# Changes to an antibody Fv modelled against a selenocysteine-specific elongation factor

The target is a selenocysteine-specific elongation factor from a bioreactor metagenome, possibly a single domain of it.

Target sequence: MKEEIIKEFKNLKFSPPKYTDMVAKQKDKAGFKMVYDSLIDQSIIIRLNEECTLLNEDYNSGKELIKKYIIENGSIAAGSARELLNTNRKYAVAILEHLDSIKFTKRIENDRVLF

Starting Fv, numbered sequentially along each chain: VH: EVQLVESGGGLIQPGGSLRLSCAASGLTLKKLSMSWVRQAPGKGLEWVSVISPVGDTYYADSVKGRFTISRDNSKNTLYLQMNSLRAEDTAVYYCARKRYGLSSWGQGTLVTVSS VL: DIQMTQSPSSLSASVGDRVTITCQASQDVDDDLNWYQQKPGKAPKLLIYDADNLETGVPSRFSGSGSGTDFTFTISSLQPEDIATYYCQQGYYNLLTFGQGTRLEIK

The two are predicted to dock like this:
Amino acid sequence: MKEEIIKEFKNLKFSPPKYTDMVAKQKDKAGFKMVYDSLIDQSIIIRLNEECTLLNEDYNSGKELIKKYIIENGSIAAGSARELLNTNRKYAVAILEHLDSIKFTKRIENDRVLF
Amino acid sequence: EVQLVESGGGLIQPGGSLRLSCAASGLTLKKLSMSWVRQAPGKGLEWVSVISPVGDTYYADSVKGRFTISRDNSKNTLYLQMNSLRAEDTAVYYCARKRYGLSSWGQGTLVTVSS
Amino acid sequence: DIQMTQSPSSLSASVGDRVTITCQASQDVDDDLNWYQQKPGKAPKLLIYDADNLETGVPSRFSGSGSGTDFTFTISSLQPEDIATYYCQQGYYNLLTFGQGTRLEIK
């Protein structure tokens, strides 16, 4: 169960599986939730907000990619982050907002710069 | 000003291999997500593959294990290596830039897989 | 895989009519739903992205709405040049899927 969850996150990277989609496939939903929550506690996956969770190693890779992009281009917009990470609007915004919250990036209107 | 030009299509026997090229001008492919989409004669659109700016690749189940998407940044060219071709792979193959949707398309190149 | 079902498969309408095409996803795709126009012998053209955003240079008679699983594409006043096949497409999980297409003809 644990290894299967990690494999799905590894396969989907910056467009991770929805919790509701994964739990709907499980016979033991309470057991699934316990294993899933333990992955968060162990920092194998990182919860950015109520709806967005991804593999911690992918989050860190995305953080470095966004940093590199901002150094090269001056700033990054959500649409550019979406293309850079090959993801969707929800995850691009969630990642950027989390980077804002840890003072890695700073929002200026529609763009982000390094903090 | 943006142009995507596919080439490499042709007639091939089942079990054969073929490499499609998509030459880009007005765009720098290393910074972009790029996709292949195919359309069998008289049929609808079928997504085939995407490659992210950082080289992550994704494939439709119908081609996984047989097709490989890649790019050569020095030639600003996207490739689709197609192995173990089947009759059902007969289609016009388009390359396209993936932003939020598939925003720029080439003209297509026809691949016919027939005895 | 996320399946996309378009309705109707084909339709005929008169110039000036309001045309509506629907698209249903088998799973929640948030607003990651795009609409394309394809004229015979041509490459597809992106019209609407992220459910309701008009692509640059696309006439304002085209619009989209919806979120989650149910999406609608509308042509407010059909023009002769709108003869085409229309496709919806989801991209939420980087595993893009298209609807089967809707062929639009002018009466």

All structures and effects on binding described here are computed, and none has been measured.

## Trial 1: heavy S52L/Y58R

In the starting design, heavy S52 rests against target N86, while heavy Y58 only grazes target N11, K13 and N86. Changing them to leucine and arginine gives a large predicted loss. The variant has no reliable binding pose, so its contacts cannot be read. Leucine may crowd N86, and arginine may be repelled by K13, but the trial does not separate these possibilities.

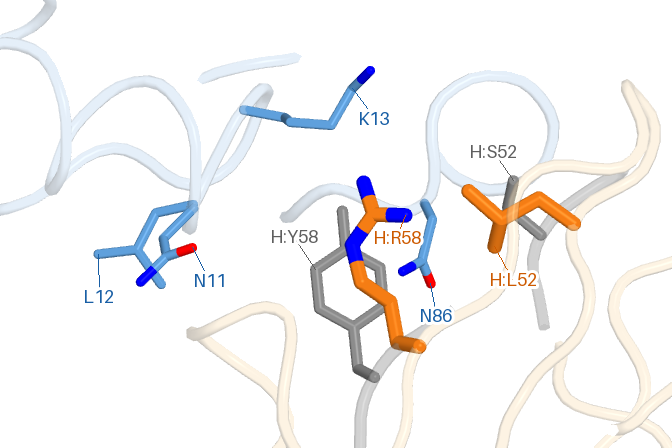
Heavy S52L/Y58R near target N11, L12, K13 and N86, with old side chains in gray, new ones in orange and target residues in blue. Only one of the repeated predictions is pictured each time, with dashes for its possible hydrogen bonds; a bond that most other predictions lack is treated as absent in the text.

## Trial 2: heavy L32N/S33D

Both changes lie in CDR-H1, where heavy L32 brushes target E83 and heavy S33 hydrogen-bonds to its backbone. The variant is predicted to bind far worse than the start. It cannot be placed on the target with confidence. An aspartate beside the acidic E83 is a plausible cause, although losing the hydrophobic leucine could also matter.

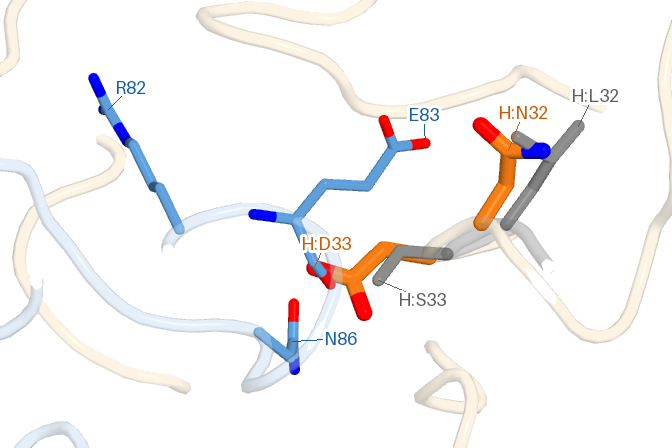
Heavy L32N/S33D laid onto the earlier design's pose, with target R82, E83 and N86.

## Trial 3: light Y92F/Y93R

Light Y92, in CDR-L3, lies against target K18 and N88, hydrogen-bonds to K18, and bonds through its backbone to target S15 and N88. Light Y93 covers target L12, P16 and P17 and hydrogen-bonds to target D21 and the K18 backbone. Replacing both brings a large predicted loss. No dependable pose emerges. Y93R seems the more disruptive change, since it puts a flexible, charged side chain where a ring meets leucine and prolines.

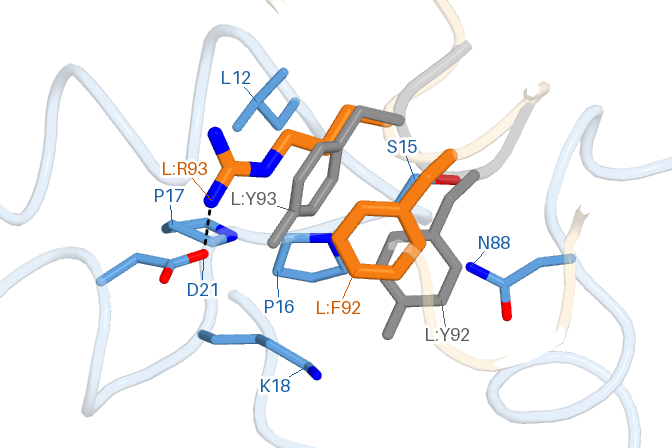
Light Y92F/Y93R with target L12, S15, P16, P17, K18, D21 and N88.

## Trial 4: heavy S52K, light Y93I

This trial puts lysine in place of the serine beside target N86, and isoleucine in place of the tyrosine over target L12, P16 and P17. Predicted binding is again far worse. The pose is too uncertain to interpret. Isoleucine is hydrophobic but lacks tyrosine's flat face and hydroxyl, and lysine adds length and charge, so either could be responsible.

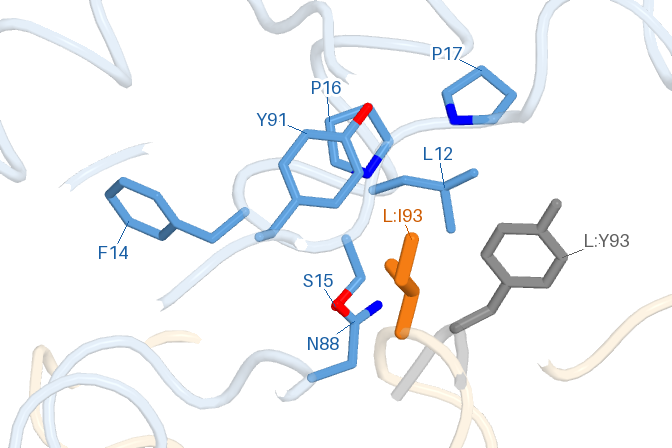
Light Y93I laid onto the earlier design's pose, with target L12, F14, S15, P16, P17, N88 and Y91.

## Trial 5: heavy P53R, light Y92F

Heavy P53, in CDR-H2, sits against target E83 and L84, and light Y92 against target K18 and N88. With arginine and phenylalanine in their places, predicted binding is essentially unchanged, and the start remains the running best.

Heavy R53 meets the same residues as the proline. Light F92 keeps its ring against K18 and N88 and its backbone bond to N88, but loses the bonds to K18 and S15. Elsewhere, light D28 gains a salt bridge to K18, while heavy S33, heavy Y100 and light Q27 lose hydrogen bonds. The Y92 hydroxyl appears dispensable, which points toward Y93R as the problem in trial 3.

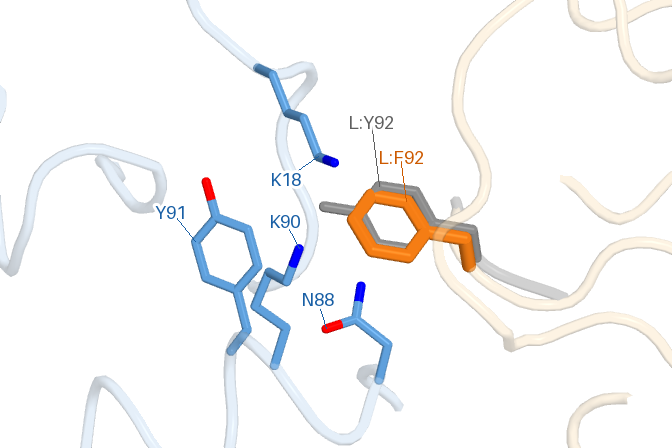
Light Y92F with target K18, N88, K90 and Y91.

## Trial 6: heavy L32I/S33V

Two branched hydrophobic residues replace the leucine that skims target E83 and the serine that bonds to its backbone. The result is a predicted gain, and this variant becomes the running best.

Heavy I32 now presses against E83, and heavy V33 contacts both E83 and target N86. Heavy Y100 trades its backbone bond to target R82 for close contact, and target K18 loses its hydrogen bond to light Y92 but gains a salt bridge to light D28. A snug fit against the carbon portions of E83 and N86 probably outweighs the serine's bond, though the gain belongs to the pair.

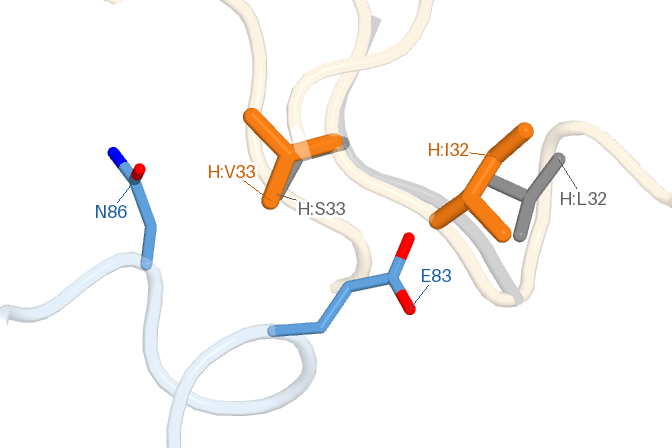
Heavy L32I/S33V with target E83 and N86.

## Trial 7: heavy S52L/P53L

In the running best, heavy S52 touches target N86 and heavy P53 touches target L84. Making both leucine produces a large predicted loss. Each leucine keeps its predecessor's partner, but heavy I32, heavy D56 and light Y93 lose close contact with target E83, K13 and P16, respectively. Added bulk may shift the loop and its neighbours. Position 53 accepted arginine in trial 5, so S52L is the likelier cause.

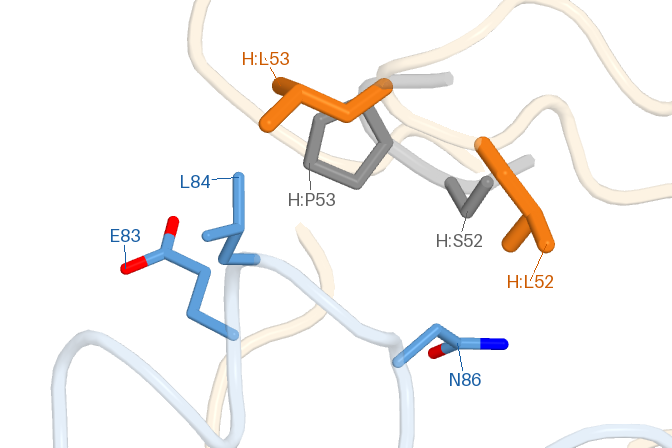
Heavy S52L/P53L with target E83, L84 and N86.

## Trial 8: heavy K98Y, light Y92H

Heavy K98, in CDR-H3, hydrogen-bonds to target N86, and light Y92 leans on target K18 and N88. The variant carrying tyrosine and histidine is predicted to bind worse than the running best. Heavy Y98 loses the N86 bond and only skims target E83. Light H92 stays against K18 and makes a backbone bond to N88 but no longer lies against it, and light Y93 loses its bond to the K18 backbone. Both the missing lysine bond and the smaller ring could contribute.

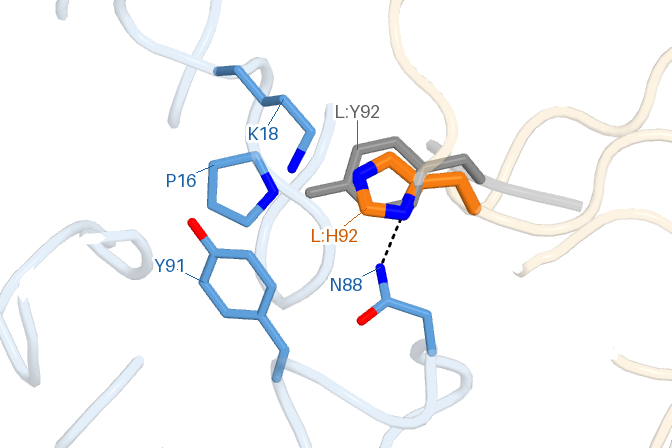
Light Y92H with target P16, K18, N88 and Y91.

## Trial 9: heavy S52Y, light D30E

Tyrosine replaces the serine next to target N86, and glutamate replaces the CDR-L1 aspartate that forms salt bridges with target K18 and K90. A large predicted loss follows. The modelled complex is not reliable enough to show contacts. D30E keeps the charge and adds only a methylene, so the much larger residue at heavy 52 is the stronger suspect.

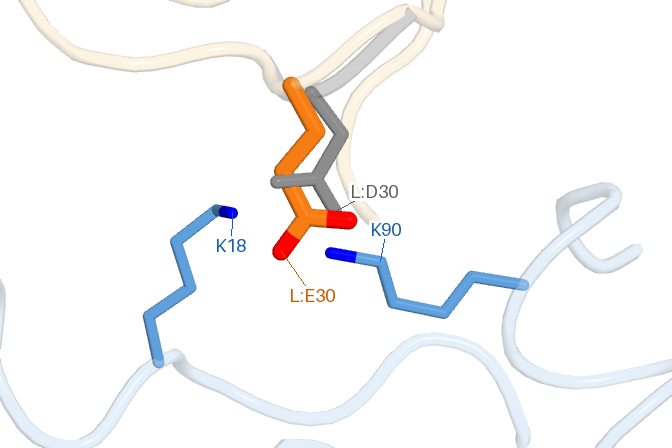
Light D30E laid onto the earlier design's pose, with target K18 and K90.

## Trial 10: light D30N

This single change removes the charge that pairs with target K18 and K90 while keeping the side chain's size. It makes no appreciable difference to predicted binding and is not carried forward. Light N30 hydrogen-bonds to K18 in place of the salt bridges. Light Y92 and N94 gain bonds to target N88 and the L12 backbone, while light Y93 loses its hold on target P16, P17 and the K18 backbone. A neutral polar group seems sufficient here, perhaps because exposed salt bridges add little.

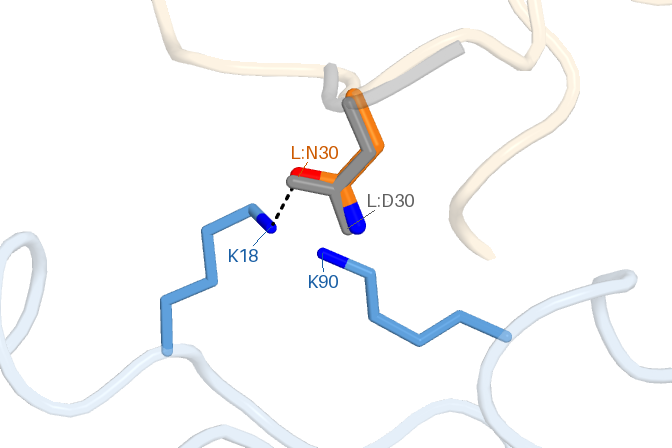
Light D30N with target K18 and K90.

## Trial 11: heavy R97K, light D32S

Heavy R97 forms a salt bridge with target E83, and light D32 forms one with target R82. With both changed, the variant is predicted to bind about as well as the running best, which stays in place. Heavy K97 makes no steady contact, and light S32 merely brushes target N88. However, heavy K98 takes up a salt bridge with E83 and the heavy Y100 backbone bonds to it, while heavy I32 and light Y93 lose some contact. Neighbouring residues apparently compensate for the missing pairs.

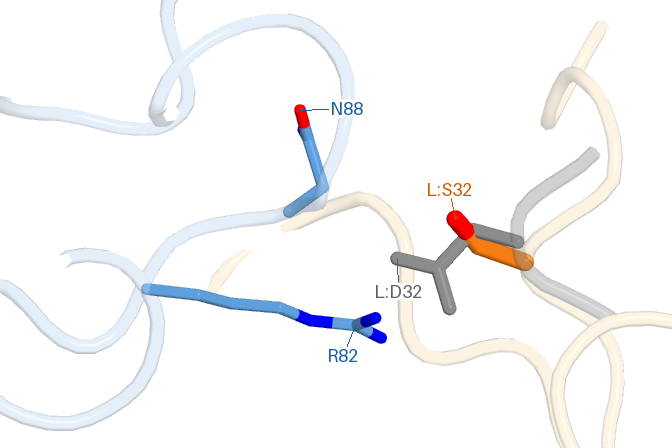
Light D32S with target R82 and N88.

## Trial 12: heavy S52N, light Y93R

Asparagine replaces the serine at target N86, and arginine replaces the tyrosine that spans target L12, P16 and P17 and bonds to K18 and D21. The predicted loss is large. No trustworthy pose is found. Every replacement so far at heavy 52 or light 93 has accompanied a large loss, suggesting a need for a small residue and an aromatic one, respectively, though neither has been changed alone.

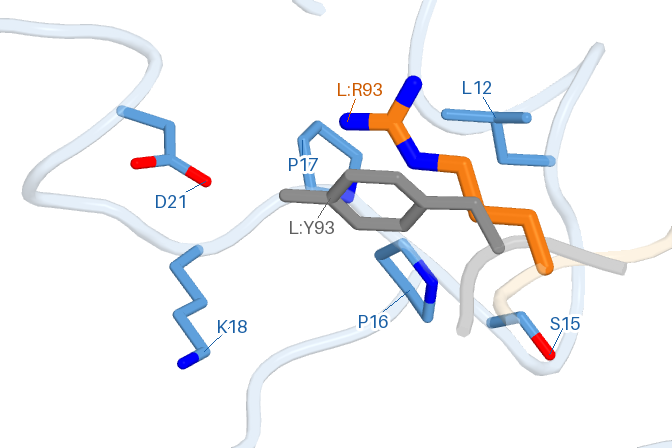
Light Y93R with target L12, S15, P16, P17, K18 and D21.

## Trial 13: heavy I32T, light D28S

Heavy I32 fits against target E83, and light D28 both touches target K18 and forms a salt bridge with it. Threonine and serine at these positions give a predicted loss. Each retains only a glancing contact with its partner. Light Y93 also loses its bond to the K18 backbone, and light N94 its close fit against target N86. The smaller side chains probably leave the interface looser, but their shares cannot be separated.

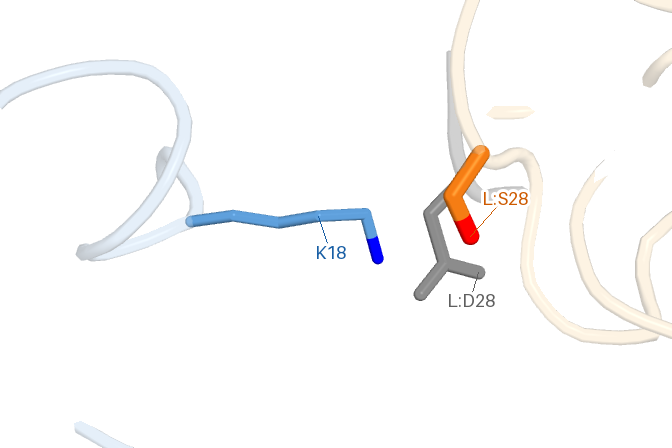
Light D28S with target K18.

## Trial 14: heavy Y100F, light Q27R

Heavy Y100 lies along target R82, and light Q27 hydrogen-bonds to target D21. The variant with phenylalanine and arginine is predicted to bind better and takes over as the running best.

Heavy F100 contacts target G79 as well as R82, and light R27 forms a salt bridge with D21. Heavy R99 now lies against target E83 and pairs with its charge, while light D28 loses its salt bridge to target K18. Removing the hydroxyl may let the ring settle against the helix at G79, and arginine complements the acidic D21. Either or both may account for the gain.

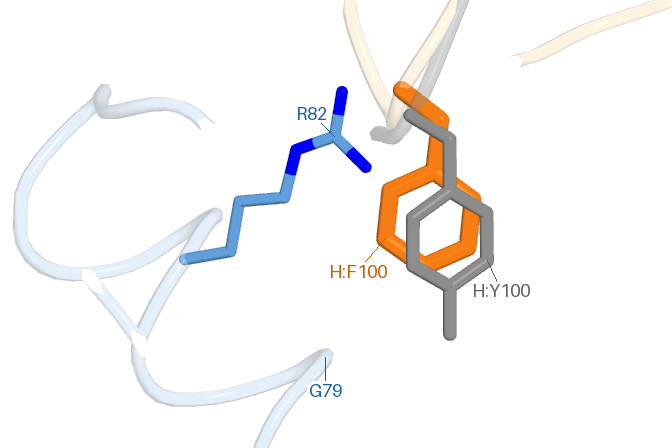
Heavy Y100F with target G79 and R82.

## Trial 15: heavy V33S

Heavy V33, which contacts target E83 and N86, returns to the starting serine. On its own, this change gives a predicted loss. The serine recovers its hydrogen bond to the E83 backbone but gives up the valine's close fit. This isolates position 33 and supports the inference that filling the space is worth more than the bond.

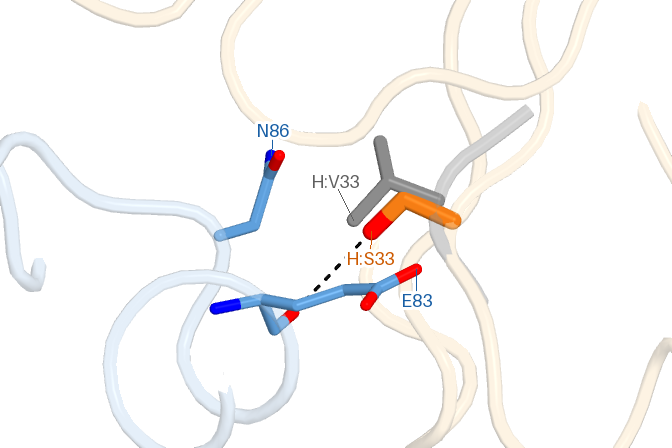
Heavy V33S with target E83 and N86.

## Trial 16: heavy V33S, light Y92F

The same change beside target E83 and N86 is paired with removal of the hydroxyl from light Y92, which rests on target K18 and N88. This variant is predicted to bind worse than the running best. Heavy S33 hydrogen-bonds to both N86 and the E83 backbone. Light F92 keeps the tyrosine's contacts, although light Y93 loses target L12. V33S alone also gave a loss, so it is probably enough to explain this one.

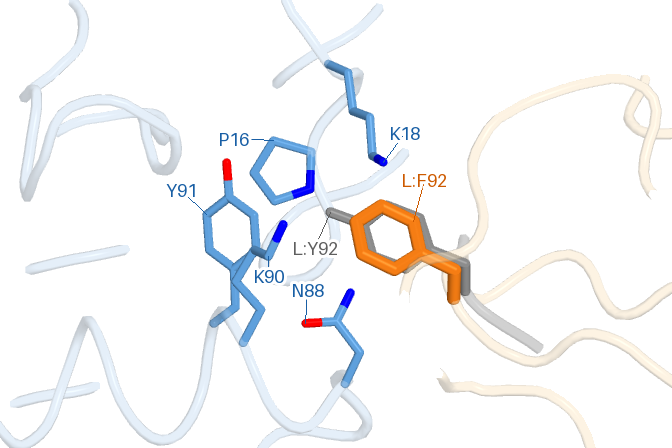
Light Y92F with target P16, K18, N88, K90 and Y91.

## Trial 17: light N94P

Light N94 hydrogen-bonds to target S15 and to the side chain and backbone of target N86, which it also rests against. Changing it to proline yields a predicted gain, and the variant becomes the running best.

Light P94 makes none of those bonds and instead sits against target L12. Light Y93 loses its contact with target P17 and its bond to target D21. The contacts alone do not readily explain the gain. Proline may stiffen CDR-L3 in a suitable shape while covering the hydrophobic L12.

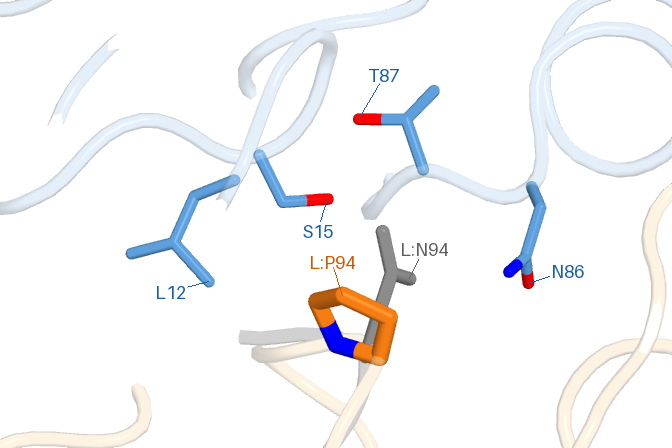
Light N94P with target L12, S15, N86 and T87.

## Trial 18: heavy F100E, light Y92E

Glutamates replace heavy F100, which covers target G79 and R82, and light Y92, which lies against target K18 and N88. The outcome is a large predicted loss. Heavy E100 still touches R82 but not G79. Light E92 forms a salt bridge with K18 and hydrogen-bonds to N88, yet loses the ring's close contacts. Heavy R99 loosens against target E83, and light Y93 loses target L12. Complementary charge apparently cannot replace this pair of aromatic surfaces.

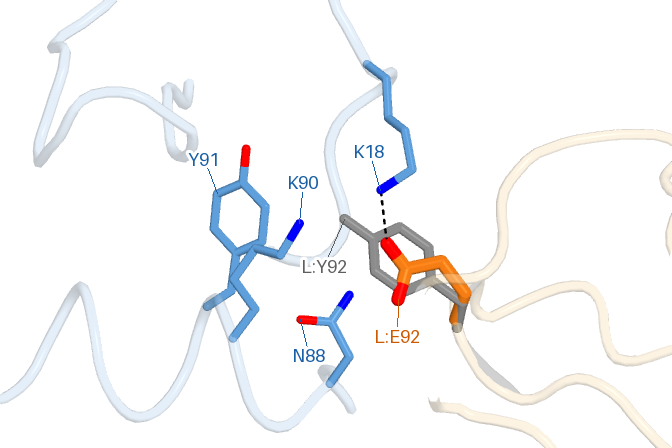
Light Y92E with target K18, N88, K90 and Y91.

## The overall best design

The best design comes from trial 17 and carries heavy L32I/S33V/Y100F and light Q27R/N94P. It is predicted to bind far better than the start, with a confidently modelled interface.

Final sequences: VH: EVQLVESGGGLIQPGGSLRLSCAASGLTLKKIVMSWVRQAPGKGLEWVSVISPVGDTYYADSVKGRFTISRDNSKNTLYLQMNSLRAEDTAVYYCARKRFGLSSWGQGTLVTVSS VL: DIQMTQSPSSLSASVGDRVTITCQASRDVDDDLNWYQQKPGKAPKLLIYDADNLETGVPSRFSGSGSGTDFTFTISSLQPEDIATYYCQQGYYPLLTFGQGTRLEIK

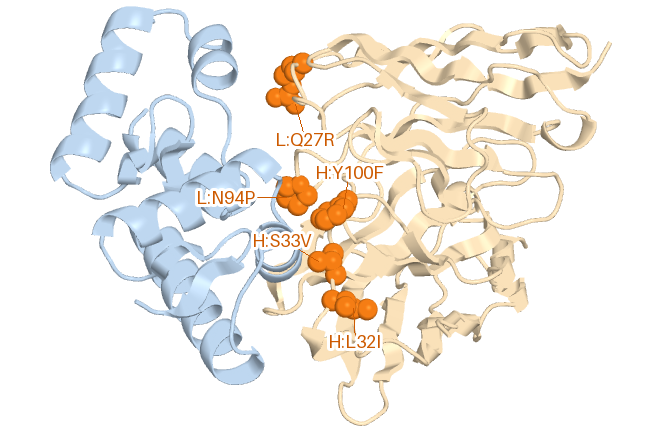
The whole final complex, with the target in pale blue, the binder in pale orange and side chains that differ from the start as orange spheres.

## What the predictions favor

The predictions favor close nonpolar contact, even against the target's charged and polar residues. Around target E83 and N86, this means branched hydrophobic residues at heavy 32 and 33, with a small residue at heavy 52 and the hydrogen-bonding lysine at heavy 98. Aromatic rings suit heavy 100 against target G79 and R82, light 92 against K18 and N88, and light 93 beside L12, which proline at light 94 also covers. The preferences for heavy V33 and light P94 rest on single changes, and the others are inferred from combinations.

Charge pairs surround these contacts. Heavy R97 and R99 meet target E83, light R27 meets D21, and aspartates in both chains face target K13, K18, R82, R89 and K90. Some appear replaceable, as light D30N and the pairing of heavy R97K with light D32S leave predicted binding level. The changes to avoid are enlarging heavy 52, putting small polar or acidic residues at heavy 32 and 33, and giving up the rings at heavy 100 or light 92 and 93, even for a new salt bridge.